# Mutating a minibinder against an immunity protein 35 domain-containing protein

The target is an immunity protein 35 domain-containing protein from Actinomycetes.

Target sequence: MKRAELFSAVAHEMKGLGFKRRKSNYEYVLDLGPGFEGWCSFADATKGEKTALWVATFVGVRSAEIENRILAWCGDVVPGWDGRFYVPTVSMNVGYLAPESQWREHRIDLAAHSVEDAIRPNLSDVTDIALDFLREHASYAGLAAAMKLDRGQLTERTMERLPIALALQGDMEGAHRELAPMRRQVDEAAYLAPRYLRYLQGFETEFPLERLREE

Starting minibinder: MAKKKKKEIEILLEMLDMMAEDAERIGNEEAMKKYEKLIKEYEKILEDAEDGDVESDLKYALRHLRHIVF

All structures and binding effects described here come from computation rather than measurement.

## Step 1: Met18Gly/His67Tyr

Met18Gly/His67Tyr is predicted to be beneficial. In the binder's third helix, His67 rests against target Trp39 and Pro88 and hydrogen-bonds to the backbone of Tyr86. Tyrosine keeps the Trp39 contact and instead bonds to target Glu27, a good partner for its hydroxyl. In the first helix, glycine gives up most of Met18's contact with target Tyr191. Neither mutation can be credited alone, and both enter the parent sequence, on which the next step builds.

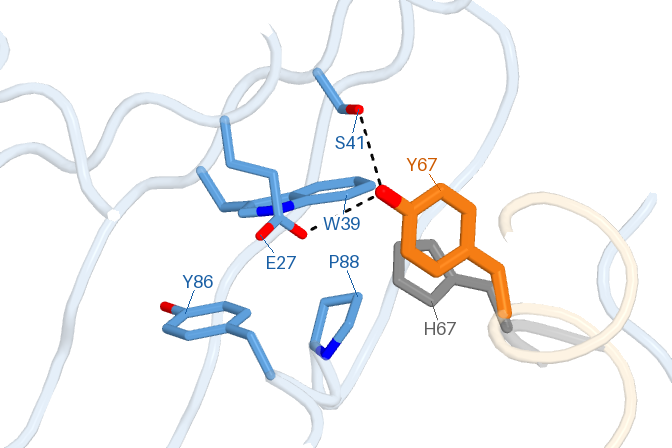
His67Tyr with target Glu27, Trp39, Tyr86 and Pro88, showing the old side chain in gray, the new in orange and the target's residues in blue. The close-ups each come from a single predicted structure, whose polar contacts are dashed; the description keeps to bonds found in a majority of the models.

## Step 2: Arg25His/Arg63Trp

With Arg25His/Arg63Trp, predicted binding is much weaker. In the parent sequence, first-helix Arg25 hydrogen-bonds to the backbone of target Glu188, while third-helix Arg63 bonds to target Ser41 and the Tyr26 backbone. The mutant cannot be placed reliably on the target. Its rings may lack arginine's flexible reach, and both arginines stay.

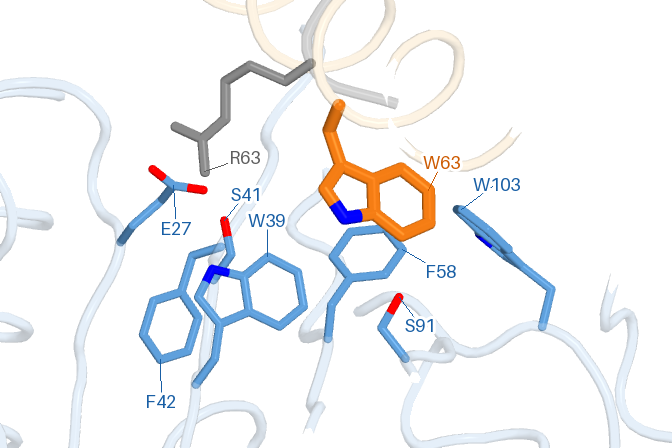
Arg63Trp among target Glu27, Trp39, Ser41 and Phe42.

## Step 3: Glu30Lys/Ser56Ile

Glu30Lys/Ser56Ile outperforms the parent sequence in silico. Ser56, in the third helix, hydrogen-bonds to target Asp44. Isoleucine trades that bond for a broad contact with target Arg3, Asp44, Ala45, Thr46 and Leu53, suggesting that this patch suits a branched hydrophobic group. Position 30, in the second helix, makes no lasting contact before or after, although the charge reversal could still contribute. Both mutations are carried forward.

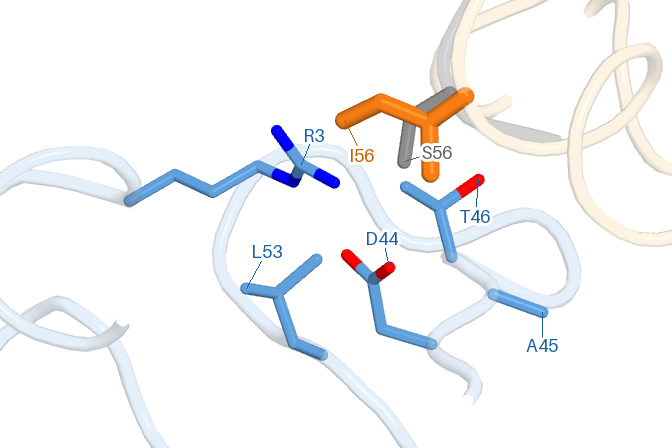
Ser56Ile with target Arg3, Asp44, Ala45, Thr46 and Leu53.

## Step 4: Asp57Trp/Phe70Tyr

The Asp57Trp/Phe70Tyr mutant is expected to be a far weaker binder. Third-helix Asp57 hydrogen-bonds to both the side chain and backbone of target Thr46. The binder's terminal Phe70 nestles among target Val78, Gly80, Trp81 and Phe85. No dependable complex emerges for the mutant, so the cause is uncertain: tryptophan cannot reproduce aspartate's bonds, and a hydroxyl may sit poorly in the hydrophobic pocket. Neither mutation is kept.

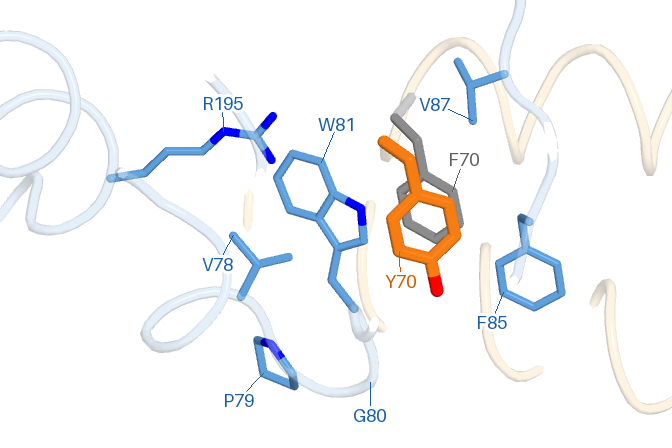
Phe70Tyr with target Val78, Gly80, Trp81 and Phe85.

## Step 5: Arg66Tyr

On its own, Arg66Tyr is predicted to be strongly deleterious. Arg66, in the third helix, lies against target Phe85. With tyrosine the binder shifts, and the new side chain touches target Pro194 and hydrogen-bonds to the Leu192 backbone. Binder Arg25, Ile26 and Lys34 lose contacts too. Arginine's length or charge may help hold the original arrangement, and it is retained.

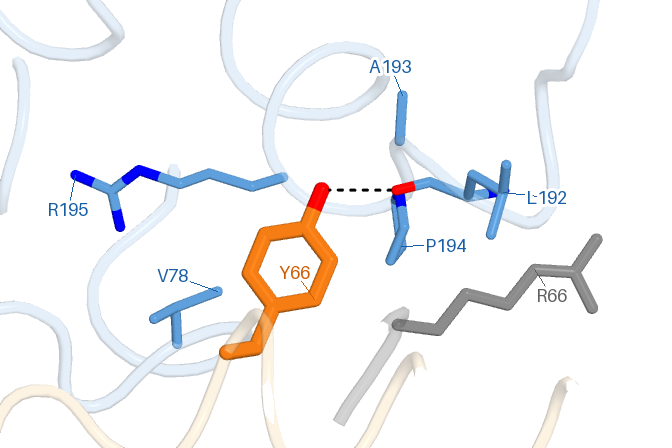
Arg66Tyr near target Leu192 and Pro194, with the old binder overlaid on the new pose.

## Step 6: Tyr67Arg

Tyr67Arg is predicted to be roughly neutral. At this third-helix position, a salt bridge replaces the hydrogen bond to target Glu27. Contacts with target Trp39 and Pro88 persist, while that with Leu154 goes. The site seems to accept either side chain, perhaps because both can lie along Trp39 and offer a donor to Glu27. The parent sequence keeps tyrosine.

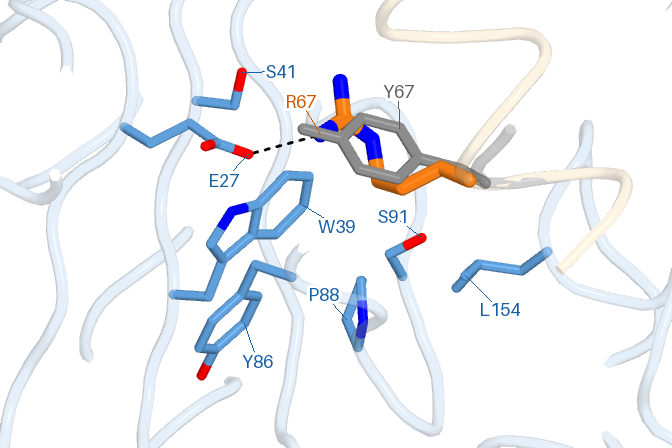
Tyr67Arg with target Glu27, Trp39, Pro88 and Leu154.

## Step 7: Asp57Gly/Arg66Met

Predicted binding is far weaker for Asp57Gly/Arg66Met, and the mutant's placement is unresolved. Glycine removes the side chain that bonds to target Thr46 and may loosen the third helix. Methionine removes the charge from the residue beside target Phe85. Either could be responsible, and both are discarded.

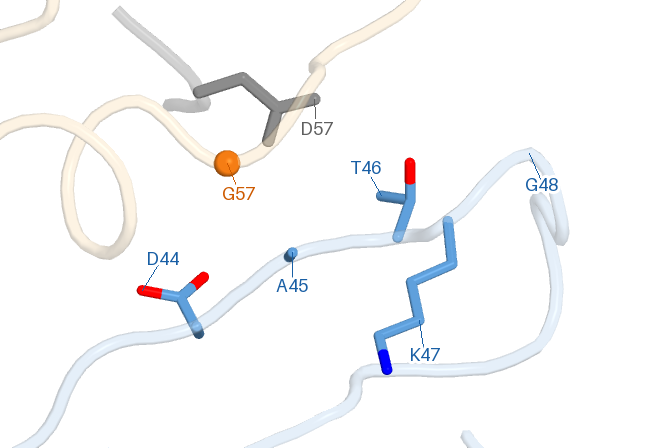
Asp57Gly beside target Ala45, Thr46 and Lys47.

## Step 8: Asp22Leu/His64Tyr

Asp22Leu/His64Tyr underperforms in silico. First-helix Asp22 touches target Gln185 and hydrogen-bonds to Tyr196; leucine adds a contact with target Leu192 but cannot make that bond. In the third helix, tyrosine keeps His64's contact with target Phe58, exchanging Ala43 and Leu154 for Trp103. The new nonpolar contacts may not repay the lost polar one. The parent sequence is unchanged.

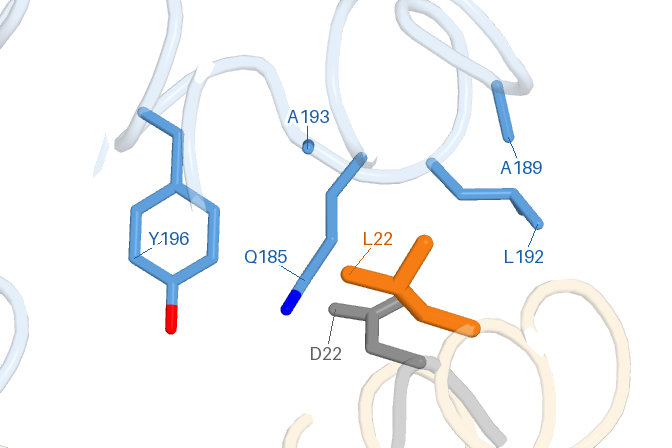
Asp22Leu with target Gln185, Leu192 and Tyr196.

## Step 9: Ile56Gln/Asp57Asn

Ile56Gln/Asp57Asn is expected to yield a much weaker binder, with no trustworthy structure of the complex. Glutamine puts a polar amide where isoleucine meets target Ala45 and Leu53, and asparagine removes the charge facing target Thr46. The pair is dropped. All three replacements of Asp57 so far accompany large predicted losses, which suggests that it matters, but each comes with a second mutation.

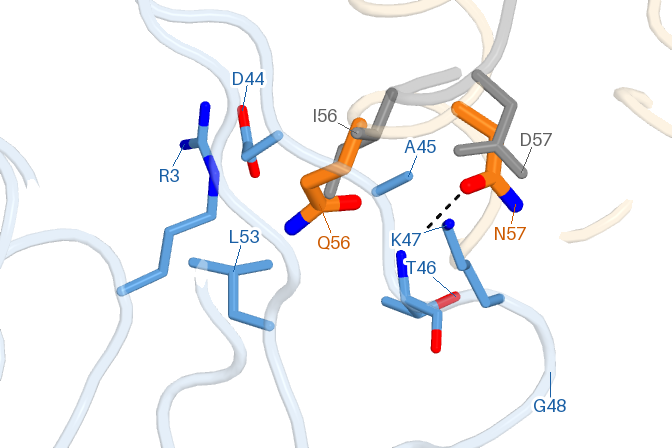
Ile56Gln/Asp57Asn with target Asp44, Ala45, Thr46 and Leu53.

## Step 10: Ala31Asp

Predicted binding is stronger with Ala31Asp. Alanine at this second-helix position has no persistent partner on the target, whereas aspartate hydrogen-bonds to target Thr155. It also brings a negative charge near target Glu156, but the new bond appears to outweigh any repulsion. Asp31 joins the parent sequence.

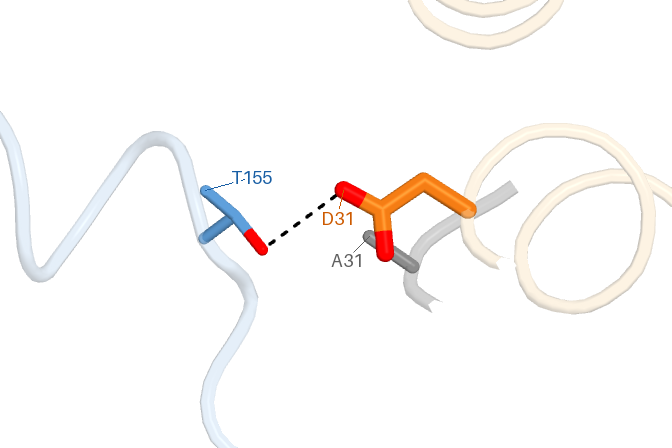
Ala31Asp beside target Thr155.

## Step 11: Leu16Phe/Gly18Ala

Leu16Phe/Gly18Ala underperforms by a wide margin in silico. Both sites lie in the first helix. Position 16 only grazes target Leu154 with either side chain, while alanine at 18 makes fuller contact with target Tyr191 than glycine does. Binder Arg63 loses its bond to target Ser41, but the contacts do not explain so large a drop. Both mutations are set aside.

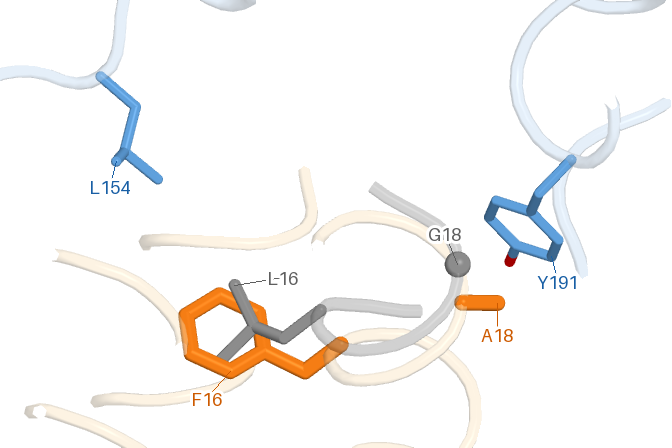
Leu16Phe/Gly18Ala with target Leu154 and Tyr191.

## Step 12: Asn28Arg

The Asn28Arg mutant is expected to be a stronger binder. Asn28, in the loop between the first two helices, does not consistently reach the target. The longer, positive arginine forms a salt bridge with target Glu156, and may also offset the nearby negative charge of binder Asp31. The predicted gain comes despite lost hydrogen bonds from binder Arg63 and Val69. Arg28 is carried forward.

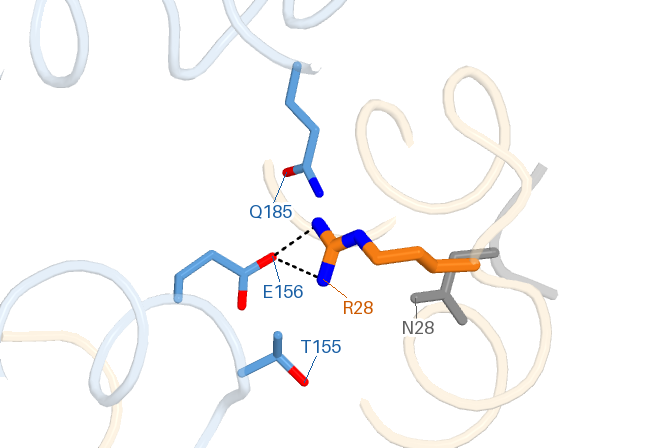
Asn28Arg with target Thr155, Glu156 and Gln185.

## Step 13: Met15Trp/Met19Gln

Met15Trp/Met19Gln is predicted to be deleterious. In the first helix, Met15 touches target Tyr191, and tryptophan extends this to Val78, Pro79, Leu192 and Arg195. Glutamine keeps Met19's contact with target Leu192, but sets a polar group against a hydrophobic one. That mismatch, or crowding by tryptophan, could explain why more contact does not help. Both methionines remain.

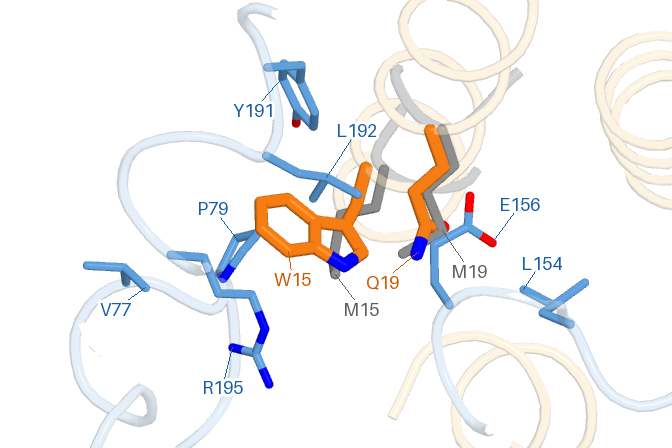
Met15Trp/Met19Gln with target Pro79, Tyr191, Leu192 and Arg195.

## Step 14: Asp17Ser/Val69Ile

With Asp17Ser/Val69Ile, predicted binding is essentially unchanged. First-helix position 17 has no stable target contact in either form. At the end of the third helix, Val69 merely brushes target Arg157 and Arg195, and isoleucine adds only a glancing contact with Leu154. Such peripheral sites probably have little influence, and the parent sequence stands.

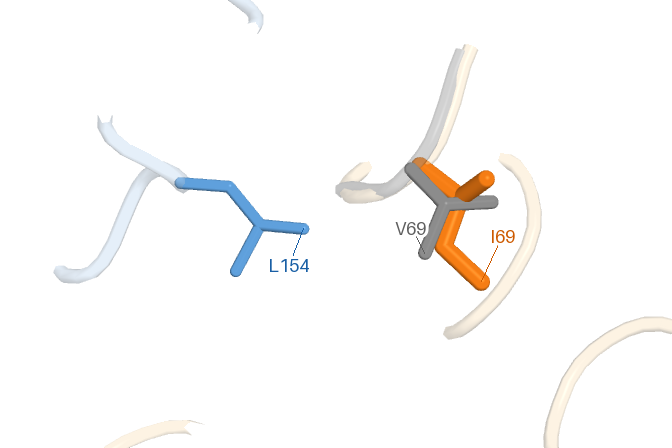
Val69Ile near target Leu154.

## Step 15: Ile26Leu/Met32Phe

Ile26Leu/Met32Phe performs about as well as the parent sequence in silico. In the first helix, leucine keeps Ile26's contact with target Gln185 and swaps Ala189 for Glu188, a modest change between side chains of equal size. Second-helix position 32 does not engage the target with either residue. Neither mutation is adopted.

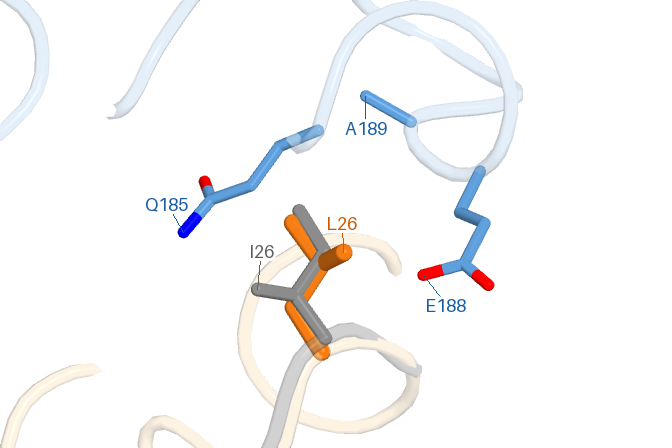
Ile26Leu with target Gln185, Glu188 and Ala189.

## The resulting design

The best design is the one from step 12, carrying Met18Gly/Asn28Arg/Glu30Lys/Ala31Asp/Ser56Ile/His67Tyr. It far outperforms the starting minibinder in silico, and its interface is predicted with confidence.

Final sequence: MAKKKKKEIEILLEMLDGMAEDAERIGREKDMKKYEKLIKEYEKILEDAEDGDVEIDLKYALRHLRYIVF

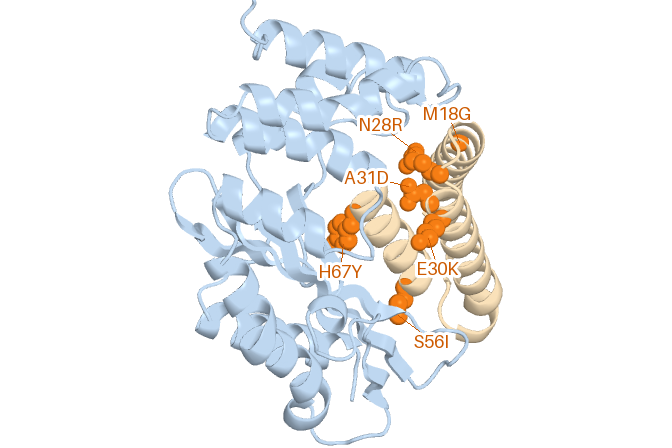
The whole final complex, with the target in pale blue, the binder in pale orange and side chains that differ from the start as orange spheres.

## What this target wants from a binder

Along the binder's third helix, the predictions favor hydrophobic Ile56 against target Ala45 and Leu53, and Asp57 bonded to target Thr46. Binder Arg63, His64 and Arg66 meet target Tyr26, Phe58 and Phe85, respectively. Position 67 suits tyrosine or arginine, either of which spans target Trp39 and Glu27, and the terminal Phe70 fills the hydrophobic pocket around target Trp81.

The first helix presents Met15 and Met19 to target Tyr191 and Leu192, with glycine at 18, while Asp22 and Arg25 bond to the backbone of the target loop around Glu188 and Ala190. The clearest predicted gains, each from a single mutation, are polar: an acceptor at 31 for target Thr155 and a positive charge at 28 for target Glu156, beside binder Tyr35.

The predictions argue most directly against tyrosine at 66. On the less certain evidence of paired mutations, they also disfavor replacing Asp57, giving up the hydrogen bonds at 22, 25 and 63, adding polarity at 19, 56 or 70, and adding bulk at 15, 16, 18 or 64. Extra contact alone does not ensure stronger predicted binding; the side chain's chemistry must suit the patch it meets.